The target is an exo-alpha-sialidase from Bacteroidales, or possibly one domain of it.

Target sequence: MPTMVSSGRELICISQKDAHHLDYSTNDGRTWTPRYANSSYGTFLDLLYYGQELLAITSKGLYYSTNDGRTWTPRFTGTTYGDFLTLVNGGKELLAQTSKGLYYSTNEGRTWIKRP

Starting minibinder sequence: MSKWKKSFDNLIQLLLKEGMSDKFLSLFLQLKALLNSPKKDKEIVKKMAKIKKEILKSPDYKKYKKKYKDPFIKMIFGILKLFDELVKEAQ

Backbone model:
């Protein structure tokens, strides 16, 4: 099942054909065009617009894009916090459910603190 | 698009503001994380049903229901129903 987000002008989703890829739509999902068709960062699991960035959980870690998913940069690819499973905009903080529990970040996912 | 994600984030932000327990918050995030699983098989559906039962039996749910009455209960049930629909669409 594809995860989908909106940039305001576009919908961006994880491709149903290949989870290594992202597609975009400019007509509310009626047609889709490839946006990212590279396997360098693993499979996408979740997407979230947060601040000025598009964040992604992939099988290789947490990545960010400043150009709506066209290119990606590592944000955190270590194993300290376990496997990231989903991201949620908590308002004043970014929340993550991981394999090790519930974490929060106040610096856009660069570091995380486990919630008690 | 993605109206459910905004509604989910709004619910989590409200629960944070109201000081709900981390266990209660984690139940909702675990439910959302199961939607990210590549395949929605019987085991995933069973896990989601178990988590939904835990949410509804939580002391935080009982406290929240008493404080906010029917409108907020409808919000929680709306999110849970939406997850059921998303799982069916993925199967």
């Amino acid at each position: 099942m594809p995860t989908m987000v909106s940039s305001g002008r576009e919908l961006i989703c994880i491709s149903q054909k290949d989870a290594h890829h992202l597609d975009y739509s400019t007509n509310d999902g009626r047609t889709w065009t490839p946006r990212y068709a590279n396997s360098s960062y693993g499979t996408f699991l979740d997407l979230l617009y947060y601040g000025q960035e598009l964040l992604a959980i992939t099988s290789k870690g947490l990545y960010y894009s400043t150009n709506d998913g066209r290119t990606w940069t590592p944000r955190f690819t270590g194993t300290t916090y376990g496997d990231f499973l989903t991201l949620v905009n908590g308002g004043k903080e970014l929340l993550a459910q991981t394999s090790k529990g519930l974490y929060y970040s106040t610096n856009e996912g660069r570091t995380w603190i486990k919630r008690p | 698009m993605s109206k459910w994600k905004k509604s989910f984030d709004n619910l989590i932000q409200l629960l944070l503001k109201e000081g709900m327990s981390d266990k209660f918050l984690s139940l909702f995030l675990q439910l959302k994380a199961l939607l990210n699983s590549p395949k929605k098989d019987k085991e995933i559906v069973k896990k989601m049903a178990k988590i939904k039962k835990e949410i509804l039996k939580s002391p935080d749910y009982k406290k929240y229901k008493k404080k906010y009455k029917d409108p907020f209960i409808k919000m929680i049930f709306g999110i849970l129903k939406l997850f059921d629909e998303l799982v069916k669409e993925a199967q």

All structures and binding outcomes described here are computed, and none has been measured.

The first variant, combining F8R, L16R, L29F and L35F, looks like a far worse binder than the starting design in the prediction. Binder F8 and L29 originally rest against target V88, and L16 against target G90. Their replacements make no lasting contact, and the binder settles into a different pose with F35 on V88. Two charged arginines probably suit this nonpolar patch poorly, although four simultaneous substitutions cannot be judged separately. The starting design remains the current lead.

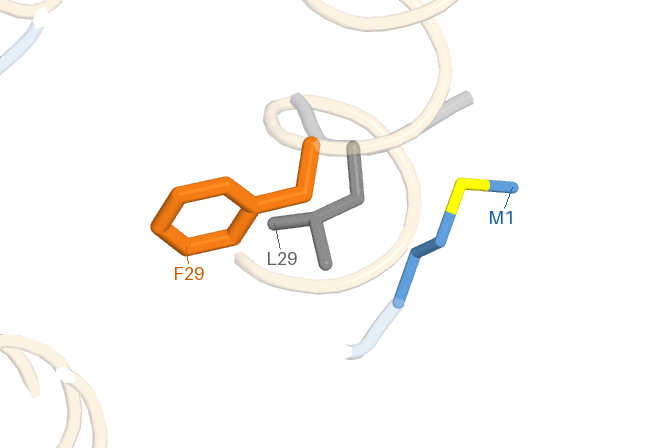
L29F near target M1, with the old binder overlaid on the new pose; the old side chain is gray, the new one orange and the target's residues blue. Each close-up shows one of several predicted models, with close polar atoms joined by dashes; a bond that most other predictions lack is treated as absent in the text.

With N36Y, the predicted interface is far poorer than that of the current lead. In the binder's second helix, N36 hydrogen-bonds to the backbone of target L45 and L85. Tyrosine lies against target M1 instead, and binder K32 loses its salt bridge to target D46 and its hydrogen bond to T86. The ring seems too bulky for this polar network.

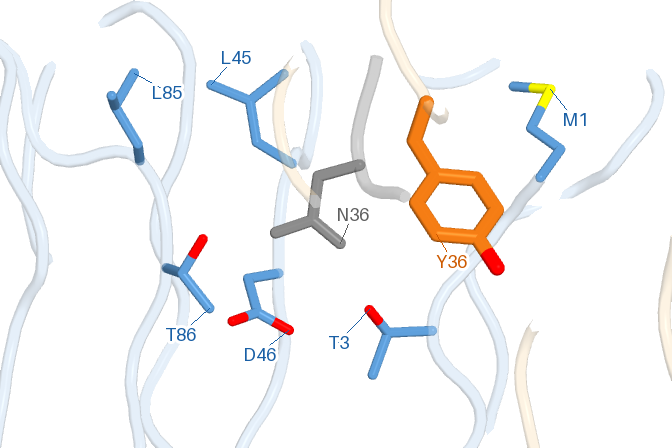
N36Y with target M1, T3, L45, D46, L85 and T86.

Once L25M, L29I, K32E and L35F are made, the modelled interaction is severely undermined. No reliable pose emerges, so the new contacts are unknown. One plausible cause is charge reversal: binder K32 pairs with target D46, which would repel a glutamate.

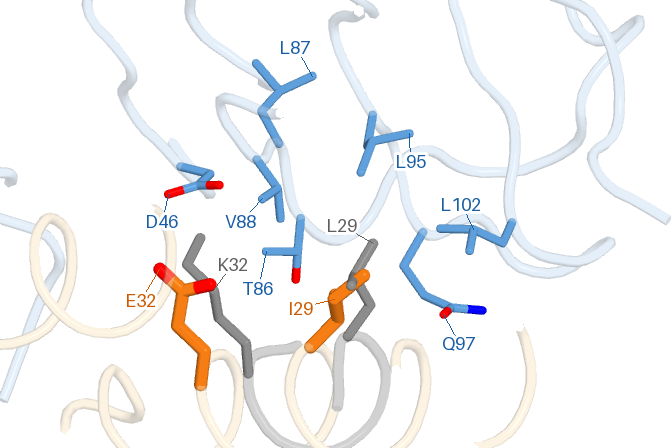
L29I and K32E with target D46, T86, L87, V88, L95, Q97 and L102.

If D9N and L29N are introduced, binding is predicted to weaken greatly. Again the model cannot place the binder with confidence. Binder D9 previously lay against target N89, and L29 against V88 and Q97. A polar amide is probably a poor cover for the hydrophobic V88, but the pair does not isolate that effect.

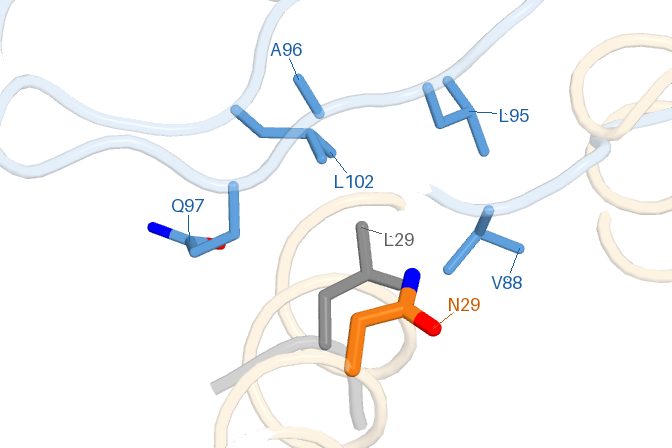
L29N overlaid on the earlier design's pose, with target V88, L95, A96, Q97 and L102.

In the model, D9H with L16I appears to leave the binder worse at binding the target. Both lie in the first helix, where H9 lets go of target N89 and I16 reaches V88 as well as G90. The pose shifts, taking binder F8 off V88 and breaking the salt bridge from binder K5 to target D46. These losses apparently outweigh the gains.

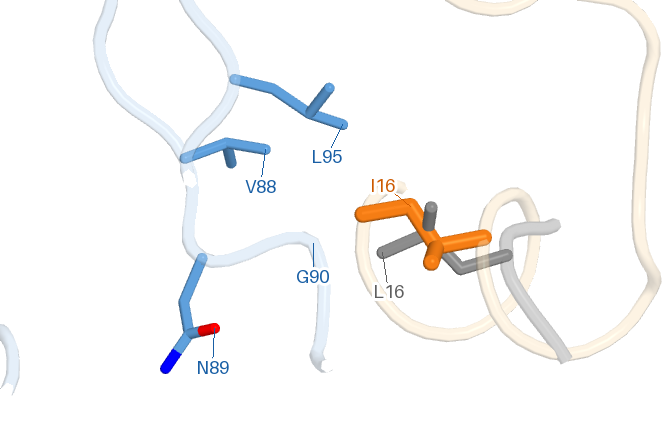
L16I with target V88, N89, G90 and L95, the old binder overlaid on the new pose.

The variant carrying D9E, L16G, Q30N and L35P is predicted to be a much worse binder than the current lead. It has no dependable pose. Glycine removes the side chain that covered target G90, and both glycine and proline tend to destabilize helices, so damage to the binder's own structure is possible.

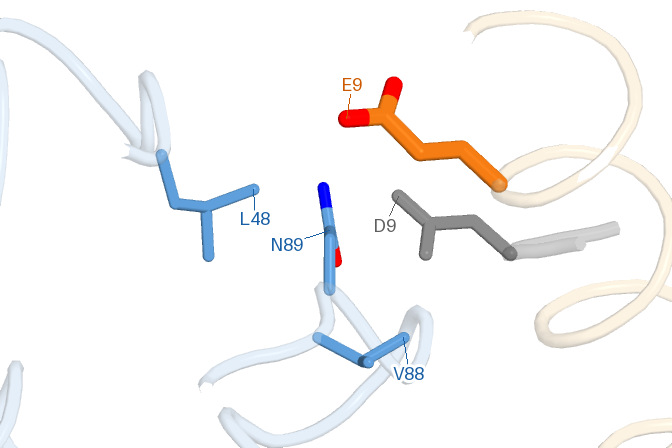
D9E with target L48, V88 and N89.

For D9R alone, the computed interface is worse than that of the current lead. Arginine lies against target N89 just as aspartate did, and binder D22 gains a contact with target L102. The contacts do not explain the decline.

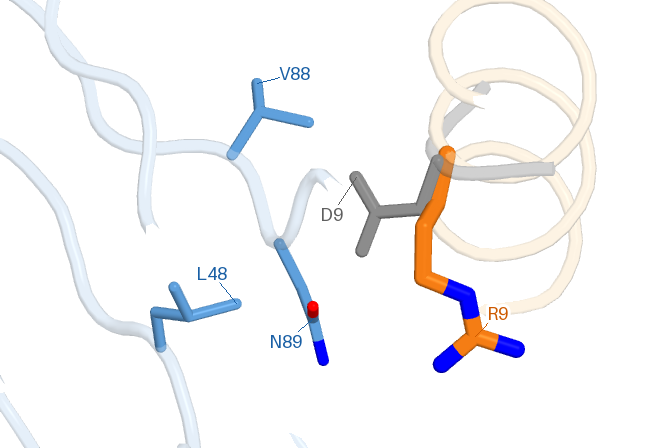
D9R with target L48, V88 and N89.

Once N36Q and K40I are made, the predicted interaction is strengthened. Glutamine, one methylene longer than asparagine, trades the backbone hydrogen bonds to target L45 and L85 for bonds to T3 and D46. Binder I40, in a loop, only grazes target M1, but binder L35 and S37 now form backbone hydrogen bonds with that residue. Securing the target's N-terminus may explain the gain, though neither substitution can be credited alone. This variant becomes the current lead.

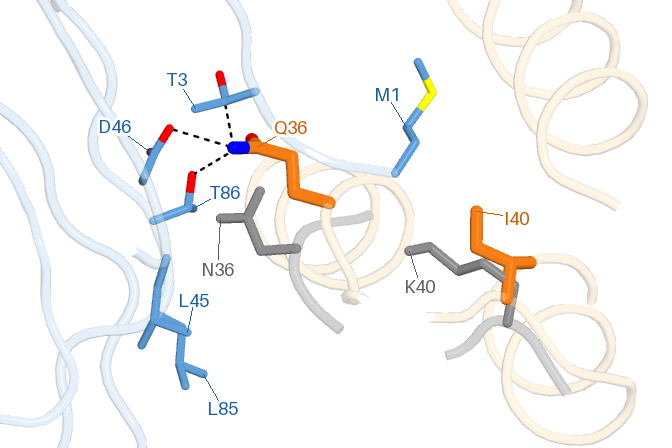
N36Q and K40I with target M1, T3, L45, D46, L85 and T86.

If D22L is introduced, binding is expected to weaken sharply. Binder D22, in the second helix, forms a salt bridge with target R115 and rests against P116. Leucine can neither pair with a charge nor hydrogen-bond through its side chain, and the variant has no reliable pose.

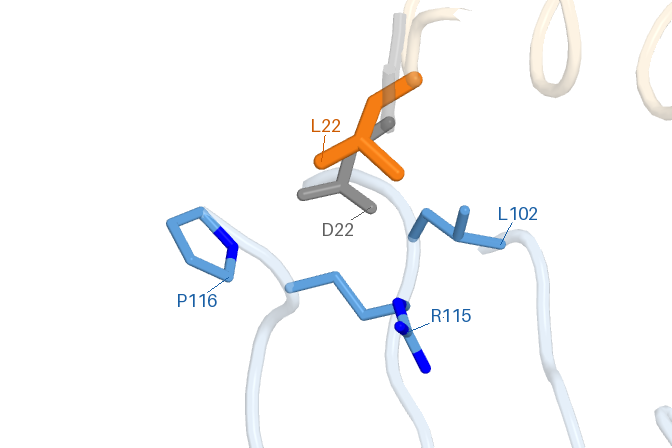
D22L with target L102, R115 and P116.

In the model, D22S appears to leave the binder better at binding the target. Serine gives up the salt bridge but stays against target R115 and hydrogen-bonds to the backbone of P116. Taken with the leucine result, this suggests that the site favors a small polar group, which need not be charged. D22S is carried into the current lead.

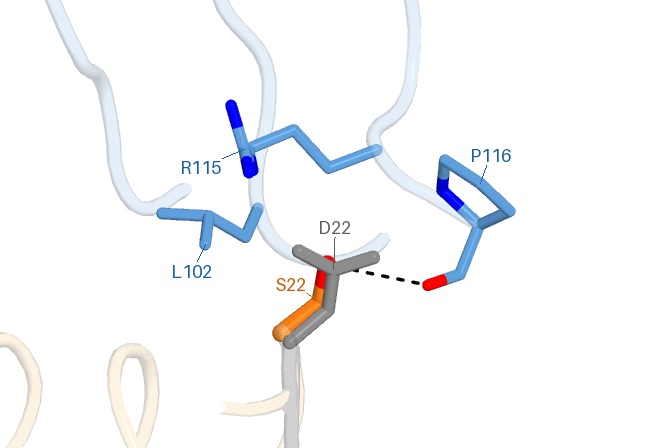
D22S with target L102, R115 and P116.

The K5Y and L35M variant is predicted to be a worse binder than the current lead. Binder K5, in the first helix, forms a salt bridge with target D46 and hydrogen-bonds to the backbone of M4 and L47. Tyrosine exchanges these for contacts with target M1, P2 and T3. Binder M35 keeps leucine's contacts with target M1, so position 5 is the likelier cause.

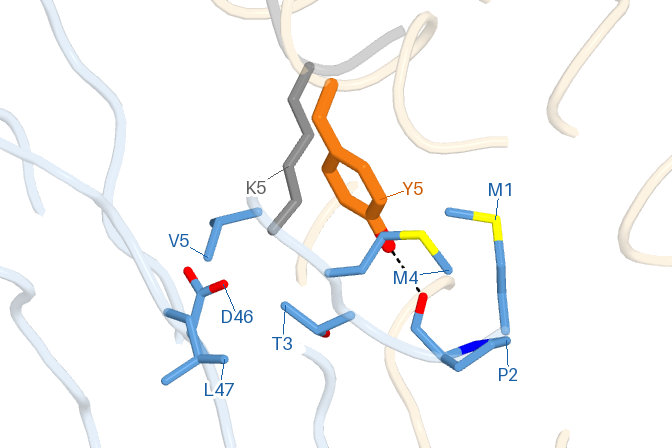
K5Y with target M1, P2, T3, M4, V5, D46 and L47.

With S2F, W4L, D9N and K32V, the modelled interface is poorer than that of the current lead. The pose shifts, F2 finds no stable partner, and L4 only brushes the target. Binder N9 gains a hydrogen bond to the backbone of target N89, but V32 loses all that lysine provided at target D46, T86, L87 and V88. That loss probably outweighs the new bond.

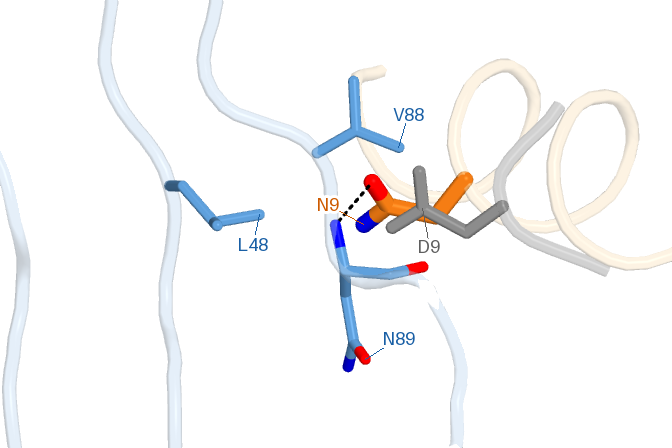
D9N with target L48, V88 and N89.

Once K5Y and D9A are made, the predicted interaction stays about as it is in the current lead. Tyrosine again forfeits the salt bridge to target D46, but here it packs against T3 and M4 and keeps the hydrogen bond to the M4 backbone. Binder A9 hardly reaches target V88 and N89, suggesting that close contact there is dispensable. Neither substitution is adopted from this variant.

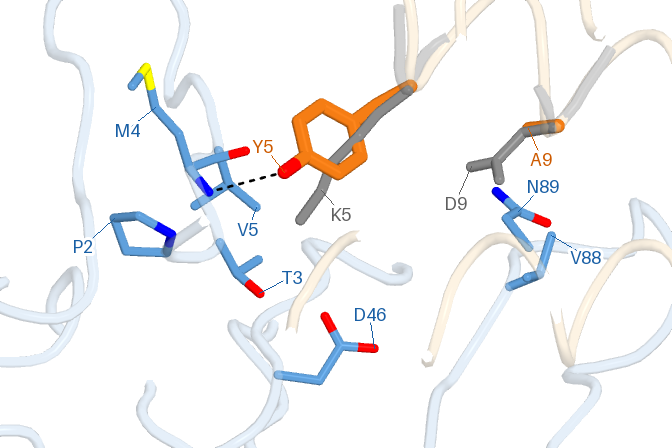
K5Y and D9A with target P2, T3, M4, V5, D46, V88 and N89.

If I12T and L35Y are introduced, binding is predicted to weaken greatly. Binder T12 still meets target V88 and Y35 still holds target M1, although binder L86 loses that residue and K5 loses its bond to target M4. These changes hardly account for so large a drop. Threonine may be too small and polar to cover V88 well.

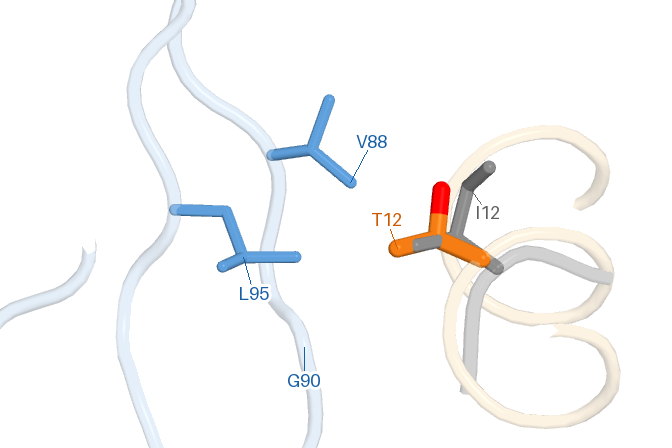
I12T with target V88, G90 and L95.

In the model, S2V, D9A, L29M and Y61F together appear to leave the binder better at binding the target. Where binder S2 only skimmed the surface, valine packs against target M4, V5 and L11. Flexible M29 keeps leucine's contacts with target T86, V88 and Q97 and extends to L95, A96 and L102. A9 touches lightly, and F61 has no lasting target contact. Broader nonpolar packing probably offsets the lost salt bridge between binder K5 and target D46, though no single substitution is isolated. All four enter the current lead.

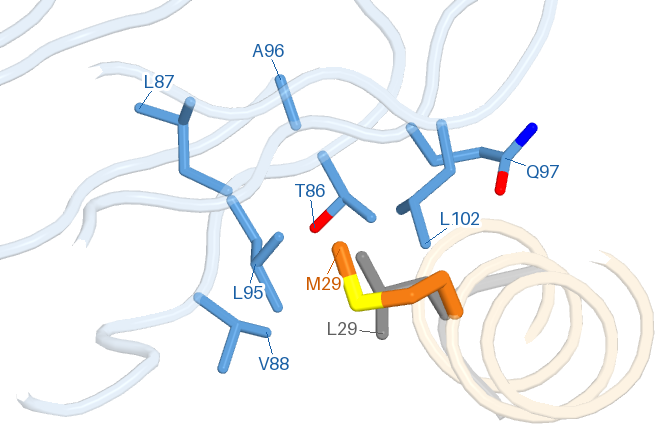
L29M with target T86, L87, V88, L95, A96, Q97 and L102.

The variant with Q13M, S26D, K32A and L86N looks, by prediction, like a far worse binder than the current lead. Binder M13 stays against the target's N89 to G91 segment but loses glutamine's hydrogen bond to the N89 backbone. D26 still bonds to target Q97, and N86 still meets target M1. A32 abandons lysine's whole network, making it the chief suspect.

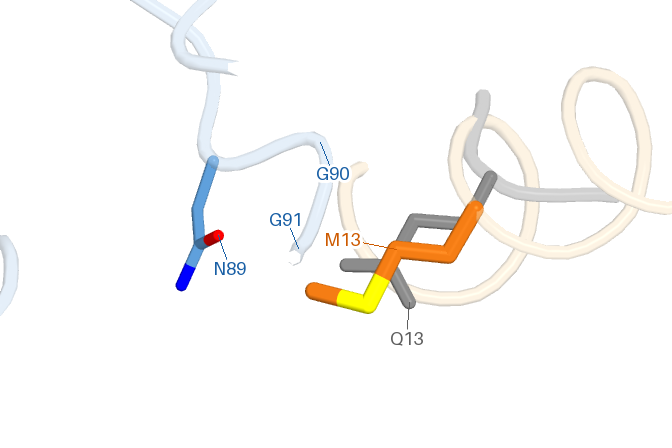
Q13M with target N89, G90 and G91.

For K5Y alone, the computed interface is worse than that of the current lead. Lysine hydrogen-bonds to the backbone of target M4, whereas tyrosine merely grazes P2, T3 and M4. Nearby, binder V2 loses target V5 and binder W4 loses target M1. Tyrosine was tolerated earlier when it kept the M4 bond, so that bond may matter more than charge.

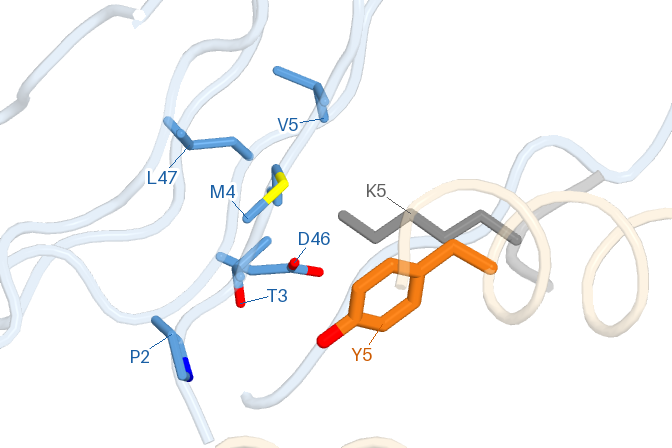
K5Y with target P2, T3, M4, V5, D46 and L47.

Once W4L, A9V, M29V and A90V are made, the predicted interaction is badly undermined. Binder L4 and V90 both lose target M1, while V9 adds nothing. The shorter V29 no longer reaches target T86, L95 or A96, and binder F8 leaves target V88. Thinner packing across the interface is the likely explanation.

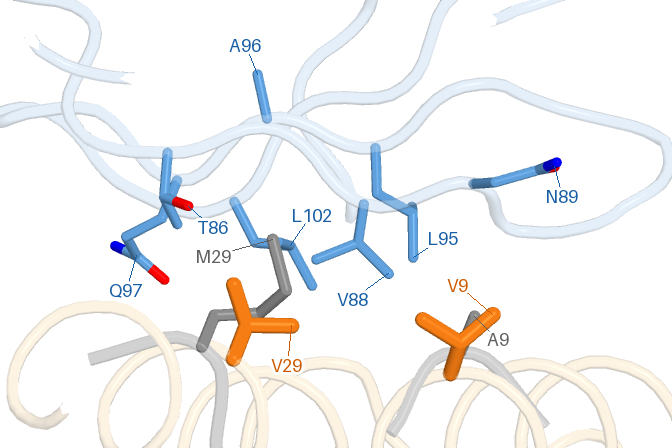
M29V and A9V with target T86, V88, N89, L95, A96, Q97 and L102.

The best design overall therefore carries S2V, D9A, D22S, L29M, N36Q, K40I and Y61F. Its modelled interface is confident, and it is predicted to bind far better than the starting design.

Final sequence: MVKWKKSFANLIQLLLKEGMSSKFLSLFMQLKALLQSPKIDKEIVKKMAKIKKEILKSPDFKKYKKKYKDPFIKMIFGILKLFDELVKEAQ

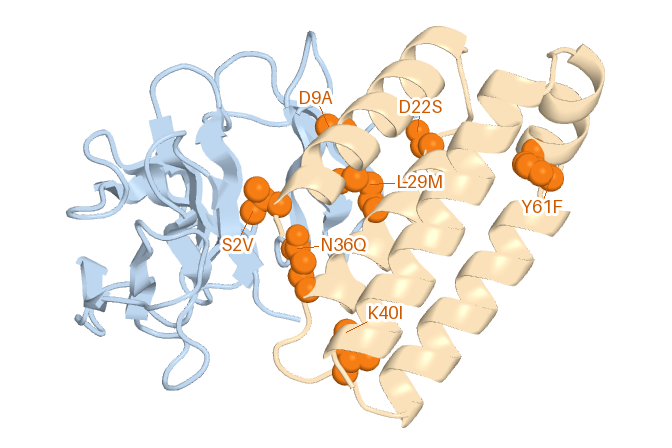
The final complex, with the target pale blue, the binder pale orange and the side chains that differ from the start as orange spheres.

For this target, the predictions favor nonpolar cover over the strand residues around V88, supplied by binder F8, I12, L16 and a long, flexible M29. At the target's N-terminal end, they favor a small hydrophobic residue at binder position 2, with W4, L35, L86 and A90 gathered around target M1. Several of these preferences rest on combined substitutions and remain tentative.

Around that packing, the favored binder residues are polar: K32 for target D46, T86 and L87, Q36 for D46, K5 and Q13 for the backbone of M4 and N89, and a small S22 for R115 and P116. The predictions argue against leucine at 22, arginine at 9 and tyrosine at 36 or, usually, at 5. Less directly, they discourage replacing K32, shortening residue 29, putting charged or polar groups over target V88, and placing glycine or proline in the contact helices.